# Single-residue swaps in an antibody Fv against a DUF3892 domain

The target is a DUF3892 domain-containing protein from Flavobacterium.

Target sequence: MERYYISQVRKDIHGVVTDVMLHFSNSQTLSIIGIKNTAFVIQLINSGNSVYTMIWGYPTWHSGAEVSVVRSADGRSYLRTNRNQNDRDNLDNLFPLQN

Starting Fv, numbered sequentially along each chain: VH: QVQLQQSDAELVKPGASVKISCKASGYDFEFFSMHWVKQKPEQGLEWIGYIRTYIGYTKYNEKFKGKATLTADKSSSTAYMQLNSLTSEDSAVYFCKMDFASYWGQGTTLTVSS VL: DIVMTQSQKFMSTSLGNRVSVTCKASQNIGNDLAWFQQKPGQSPKTLIYSASTRKSGVPDRFTGSGSGTDFTLTINNVQSEDLAEYFCQQYYSSPYTFGGGTKLEIK

Predicted starting complex, target first:
């Protein structure tokens, strides 16, 4: 199953995610794409791609929560993780991007 | 605005090869897959394969391995599909498509005639 | 290969009616399903992805439902411009197969 993964996030001063570290998996390999802004990720999802968080759980990475596009009342689109049973998988709880 | 502009219709003889182009604009070409789809009258749609330019990765429907070769040129934002050893069974309309659920090109009609 | 079956090849209806186009997958594909509309002489147009998410610019009268193996495209308040063929496609596992299509005729 082909998926994109977010391992890290950058937030603005209001705590809103602005950038992510993005990866791609073809089920056999995991490739680094690099740092991408939220608009890029929204376009990926709106093109039918699956995006998940991923979390480090020694000795490997594990798939986390699905990331979706949510439209606010003002008509702007944002990224949000669909709630699951593990809050640590949430987009807001990922490690910060390392500059 | 995303746009996919395909090359013009082709009339070719059996045994020849053809290379169909799909020029993309309005998005970051390198980081989205380009899919190719075959449509024959009365037989519906078949997925041929895709290319993910940013990692140089292609995936083919097994039915089209050896028939189709997918390439891309990042500098011109253009994807290509070459079809080899053409027969009348290859006569169809061929579409490029951005990713799984996005935009389609206008189609390129290929006629293989003896 | 995952077989996508659209059991009705033709459907006929009148303006303003509701119609449902069905698509069945030969195995569980989760929500990795798209619906396309192809009007005569045109390229396909994406209506729905992820089984139920409407693509931007698609009228609200088009809705997608279902998950797993059974999927439905519902067209409410059918309009004359809805004369088209409708295809489903799974993108769960390659080869990413299409349904055989359903031609909608408007009386």
């Amino acid at each position: 199953m082909e998926r994109y993964y977010i391992s890290q996030v950058r937030k603005d001063i209001h705590g809103v995610v602005t950038d992510v570290m993005l990866h791609f998996s073809n089920s056999q390999t995991l490739s680094i794409i690099g740092i991408k802004n939220t608009a890029f990720v929204i376009q990926l999802i709106n093109s039918g791609n699956s995006v998940y968080t991923m979390i480090w759980g020694y000795p490997t990475w594990h798939s986390g929560a699905e990331v979706s596009v949510v439209r606010s009342a003002d008509g702007r689109s944002y990224l949000r993780t669909n709630r699951n049973q593990n809050d640590r998988d949430n987009l807001d709880n990922l490690f910060p991007l390392q500059n | 605005q995303v746009q996919l502009q395909q090359s013009d219709a082709e009339l070719v003889k059996p045994g020849a090869s053809v290379k169909i182009s799909c020029k993309a604009s309005g998005y970051d070409f390198e980081f989205f897959s380009m899919h190719w789809v075959k449509q024959k009258p009365e037989q519906g749609l078949e997925w041929i394969g895709y290319i993910r330019t940013y990692i140089g990765y292609t995936k083919y429907n097994e039915k089209f391995k050896g028939k189709a070769t997918l390439t891309a040129d990042k500098s011109s934002s253009t994807a290509y599909m070459q079809l080899n050893s053409l027969t009348s069974e290859d006569s169809a309309v061929y579409f490029c498509k951005m990713d799984f659920a996005s935009y389609w090109g206008q189609g390129t009609t290929l006629t293989v005639s003896s | 290969d995952i077989v996508m079956t659209q059991s009705q090849k033709f459907m006929s209806t009148s303006l303003g009616n509701r119609v449902s186009v069905t698509c069945k997958a030969s195995q569980n594909i989760g929500n990795d399903l798209a619906w396309f509309q192809q009007k005569p002489g045109q390229s396909p147009k994406t209506l729905i992805y992820s089984a139920s998410t409407r693509k931007s610019g698609v009228p609200d009268r088009f809705t997608g439902s279902g998950s797993g193996t059974d999927f439905t495209l519902t067209i409410n308040n059918v309009q004359s411009e809805d004369l088209a063929e409708y295809f489903c496609q799974q993108y769960y596992s390659s080869p990413y197969t299409f349904g055989g299509g359903t031609k909608l005729e408007i009386k």

All structures and binding outcomes described here are computed predictions rather than measurements.

## Heavy S102G

The first candidate removes the side chain of heavy S102, which rests against target S47 from CDR-H3. Predicted affinity is essentially unchanged, and the starting design remains the incumbent. Glycine only grazes S47, and heavy F100 loses contact with target N49, so neither contact appears essential.

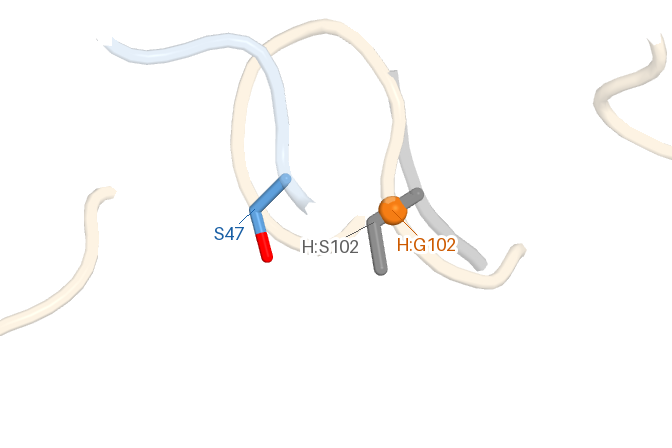
Heavy S102G beside target S47, with the old side chain in gray, the new residue in orange and the target in blue. In every panel, a dashed line is a polar contact in that particular model; the text follows the consensus of the predictions, so the two can differ.

## Heavy Y57F

This swap takes the hydroxyl from heavy Y57, a CDR-H2 residue that skims target E2 and N26. The candidate draws level in the prediction and is not adopted. Phenylalanine makes the same glancing contacts, suggesting that the hydroxyl contributes little.

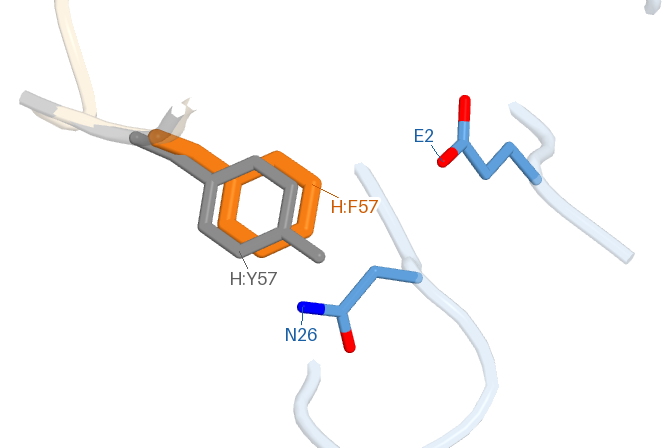
Heavy Y57F near target E2 and N26.

## Heavy A101G

Heavy A101 in CDR-H3, whose backbone hydrogen-bonds to that of target S47, becomes glycine. The result is a predicted loss, and the incumbent stays. No reliable pose emerges. Glycine could form the same bond, so the cost may come from added loop flexibility.

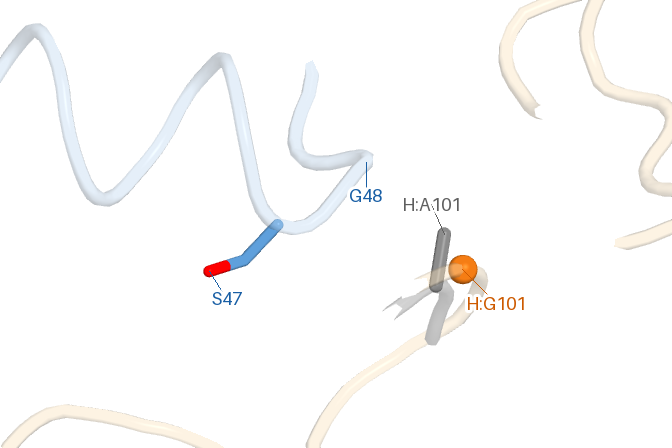
Heavy A101G with target S47 and G48.

## Heavy F100D

Aspartate replaces heavy F100, which lies against target G48 and N49 and shares a main-chain hydrogen bond with S47. Predicted affinity falls sharply, and the swap is dropped. The new contacts are uncertain, but a short, charged group is probably hard to bury where a ring sat.

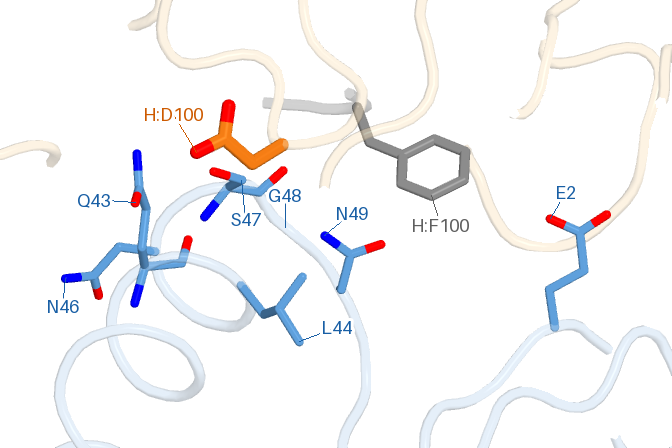
Heavy F100D overlaid on the incumbent's pose, near target S47, G48 and N49.

## Heavy D28V

In CDR-H1, heavy D28 touches target F40 and is swapped for valine. This candidate is a much poorer predicted binder and is set aside. It cannot be placed with confidence. Although valine might seem to suit a phenyl ring, the carboxylate may matter more, given the positive charge of nearby target K36.

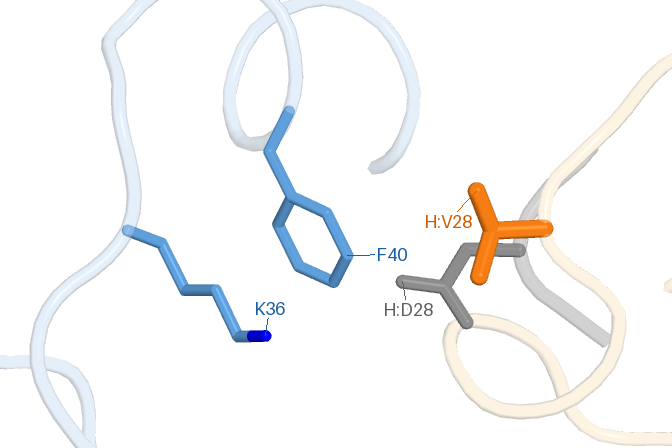
Heavy D28V overlaid on the incumbent's pose, with target K36 and F40.

## Heavy T58E

Heavy T58 in CDR-H2 has no lasting contact with the target and becomes glutamate. Predicted binding holds steady, leaving the incumbent in place. Glutamate finds no stable partner either, which probably explains why the charge is tolerated.

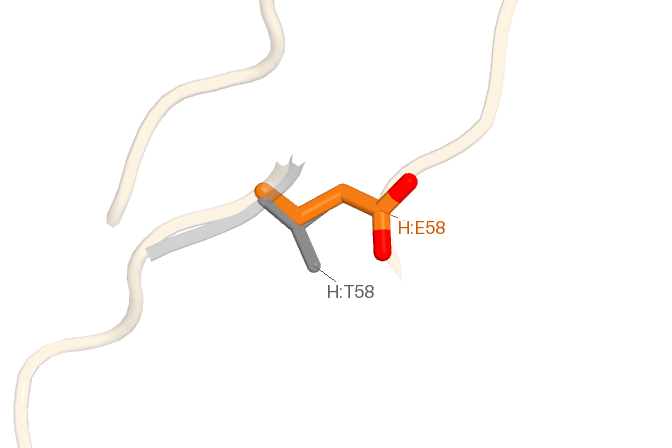
Heavy T58E, with no target residue close enough to draw.

## Heavy F32I

Isoleucine takes the place of heavy F32, a CDR-H1 ring nestled against target F40, Q43 and L44. A large predicted loss follows, and phenylalanine stays. The pose is unresolved; a shorter, branched side chain plausibly cannot cover this helical surface as the ring does.

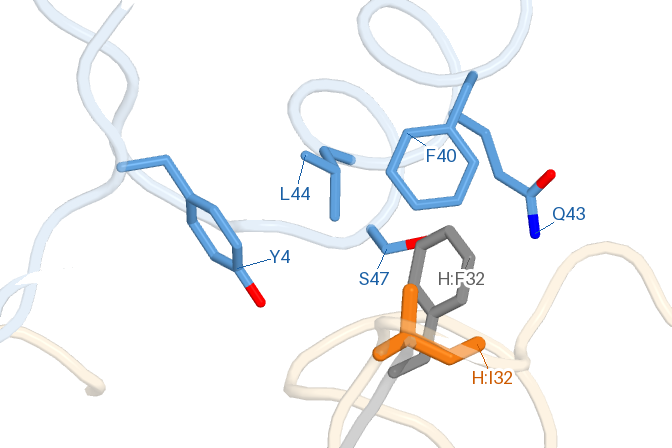
Heavy F32I among target residues including F40, Q43 and L44.

## Heavy R52F

Heavy R52 in CDR-H2 forms a salt bridge with target E2, hydrogen-bonds to Y4 and leans on F24. With phenylalanine here, the candidate comes out ahead in the prediction and becomes the incumbent. The ring contacts target Y4, F24 and I33, while heavy F100 loses its contact with target N49. Nonpolar packing on this aromatic patch apparently outweighs the lost polar bonds, perhaps because target E2 has other partners in heavy Y50, heavy K59 and light Y96.

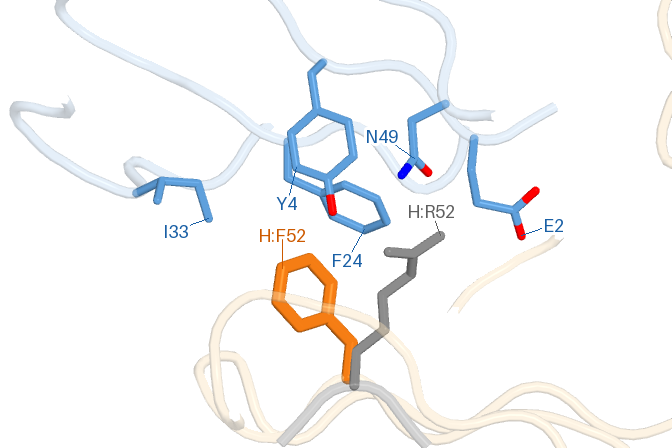
Heavy R52F with target E2, Y4, F24, I33 and N49.

## Light Y49D

Framework residue light Y49, which lies against target N46 and hydrogen-bonds to it, becomes aspartate. The swap is expected to hurt badly and is not kept. No dependable pose is available, but aspartate may be too short to reach N46, and its charge may sit poorly near the carbonyls at the end of the target's helix.

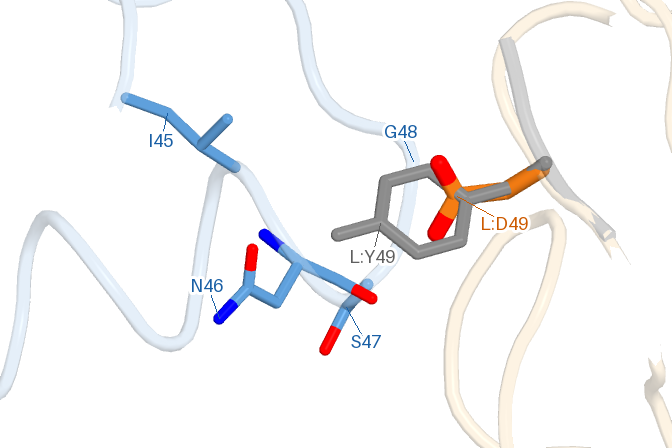
Light Y49D overlaid on the incumbent's pose, beside target I45, N46, S47 and G48.

## Heavy Y54I

This candidate puts isoleucine at heavy Y54, a CDR-H2 residue resting on target I33. It comes out far behind in the prediction, so the incumbent stands. Isoleucine scarcely reaches I33, suggesting that hydrophobicity alone cannot replace tyrosine.

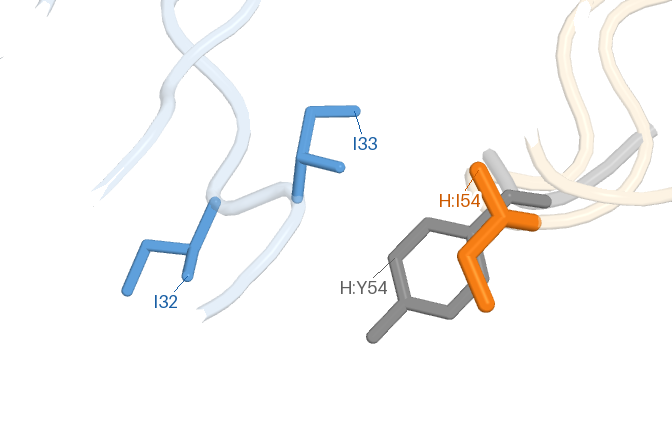
Heavy Y54I next to target I32 and I33.

## Heavy S102F

Heavy S102, in contact with target S47, is now enlarged to phenylalanine. Predicted affinity falls steeply, and serine is retained. The new contacts cannot be assigned. Since glycine is tolerated here, lack of room is the likely cause.

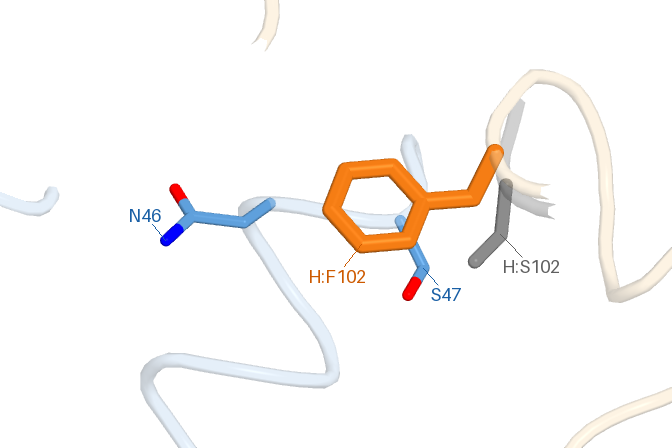
Heavy S102F beside target N46 and S47.

## Heavy F31L

Leucine replaces heavy F31, the CDR-H1 residue that spans target I33, K36 and F40. The predicted loss is large, and the swap is discarded. The binding pose is uncertain, though leucine may lack the flat breadth needed to bridge these residues.

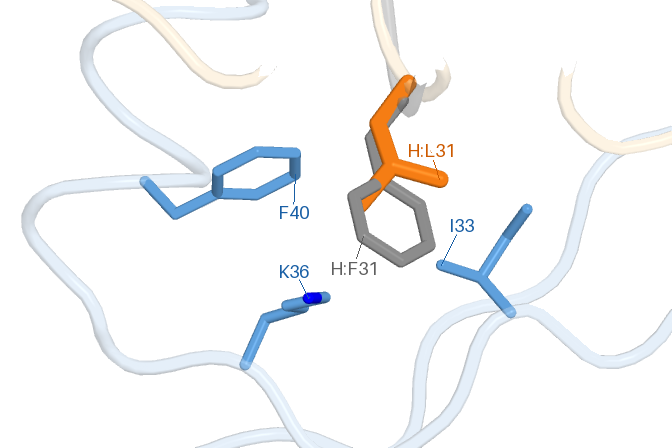
Heavy F31L with target I33, K36 and F40.

## Heavy F31S

The same heavy F31, against target I33, K36 and F40, next becomes serine. This is a far poorer predicted binder than the incumbent, which stays. Again there is no trustworthy pose. Both swaps are consistent with a need for a large aromatic surface.

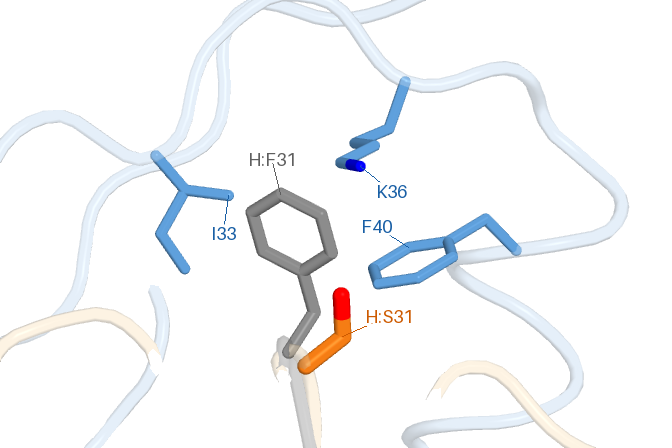
Heavy S31 from the F31S swap, with target I33, K36 and F40.

## Heavy I55F

Heavy I55 in CDR-H2 touches target F24 and is exchanged for phenylalanine. The candidate comes out behind in the prediction and is not carried forward. The ring keeps F24 and reaches target S31, I32 and I33, but heavy F52 and Y54 both lose I33. Light D32 also replaces light Y92 against target M1. The larger residue seems to make its contacts at its neighbors' expense.

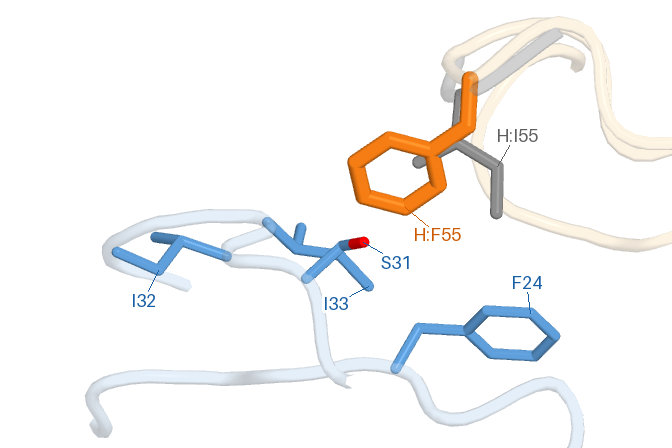
Heavy I55F against target F24, S31, I32 and I33.

## Light Y49R

Arginine replaces light Y49, the packing and hydrogen-bonding partner of target N46. Predicted affinity rises, and the swap joins heavy R52F in the incumbent. Arginine keeps both interactions with N46, lies against target I45 and hydrogen-bonds to its backbone. Elsewhere, heavy Y54 gains a hydrogen bond to the target I32 backbone, and heavy D28 regains contact with target F40. Heavy F52 loses target I33, and light K55 loses its bond to the target N46 backbone. A long hydrogen-bond donor probably suits this helix end, which would also account for the aspartate result.

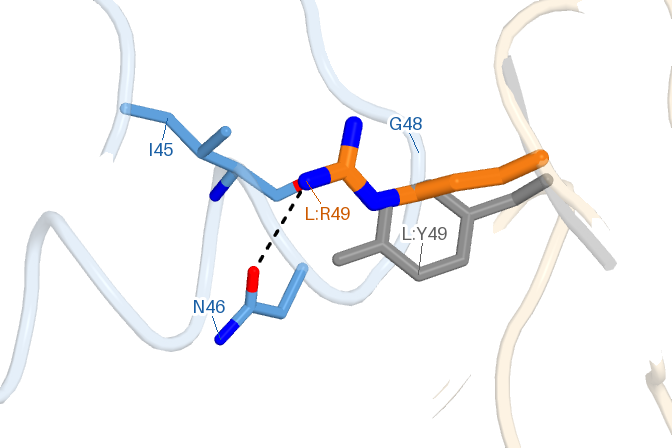
Light Y49R with target I45, N46 and G48.

## Heavy M98I

Heavy M98 in CDR-H3, which touches target Q43 in the incumbent, becomes isoleucine. The swap brings a predicted gain and is carried forward. Isoleucine has no persistent target contact, while heavy K59 adds packing against target E2. These contacts do not clearly explain the result; an effect on loop shape is possible.

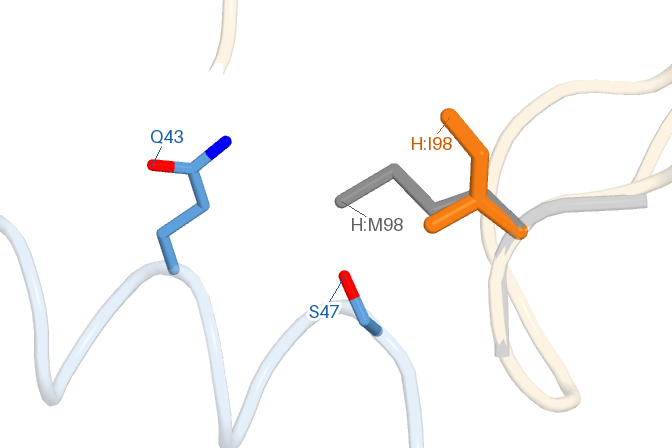
Heavy M98I near target Q43 and S47.

## Heavy Y54F

This swap removes the hydroxyl of heavy Y54, a residue that now hydrogen-bonds to the target I32 backbone and rests on I33. It is expected to hurt severely, and the incumbent is unchanged. Without a reliable pose the cause is uncertain, but neither isoleucine nor phenylalanine substitutes for tyrosine, which points to the hydroxyl.

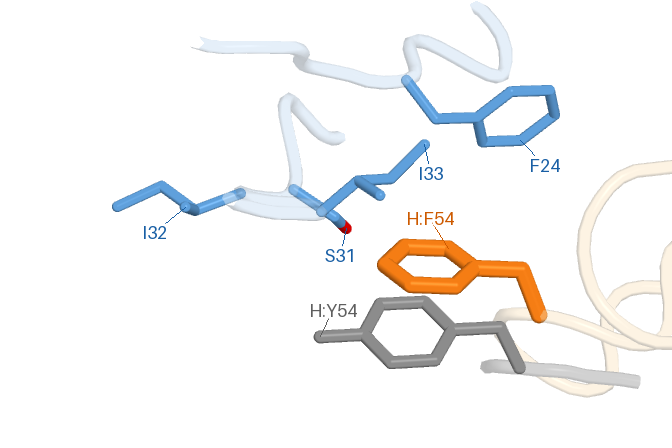
Heavy Y54F overlaid on the incumbent's pose, with target F24, S31, I32 and I33.

## Heavy R52F, light Y49R and heavy M98I together

The best design overall carries these three swaps. It is a far better predicted binder than the start, with an interface modelled at moderate confidence.

Final Fv: VH: QVQLQQSDAELVKPGASVKISCKASGYDFEFFSMHWVKQKPEQGLEWIGYIFTYIGYTKYNEKFKGKATLTADKSSSTAYMQLNSLTSEDSAVYFCKIDFASYWGQGTTLTVSS VL: DIVMTQSQKFMSTSLGNRVSVTCKASQNIGNDLAWFQQKPGQSPKTLIRSASTRKSGVPDRFTGSGSGTDFTLTINNVQSEDLAEYFCQQYYSSPYTFGGGTKLEIK

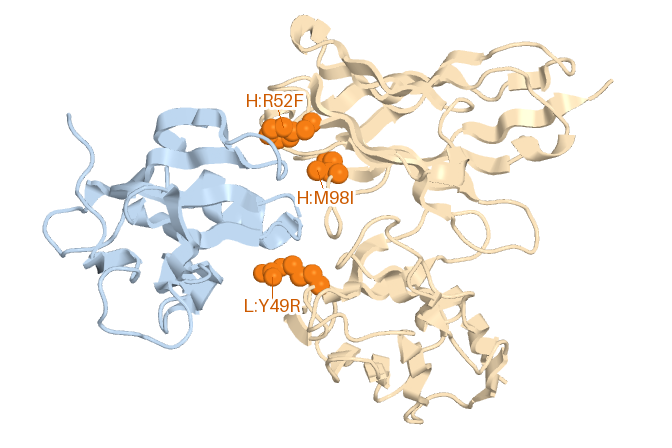
The final complex, with the target in pale blue, the binder in pale orange and the side chains from heavy R52F, heavy M98I and light Y49R as orange spheres.

The predictions favor aromatic rings on the target's nonpolar face: heavy F31 and F32 around target F40, and heavy F52 on target Y4 and F24. Beside them, they favor tyrosine at heavy 54, able to bond to the target I32 backbone, and aspartate at heavy 28, which forms a salt bridge with target K36 in the final model.

At the end of the target's helix, they favor a long donor such as arginine at light 49, along with a CDR-H3 that keeps heavy F100 and A101 bonded to the target S47 backbone and has isoleucine at heavy 98. Heavy Y50, heavy K59 and light Y96 supply polar partners for target E2, although no swap tests them.

The predictions argue against bulky rings at heavy 55 or 102, aspartate at heavy 100 or light 49, glycine at heavy 101, and trading the rings at heavy 31, 32 or 54 for smaller side chains, even hydrophobic ones.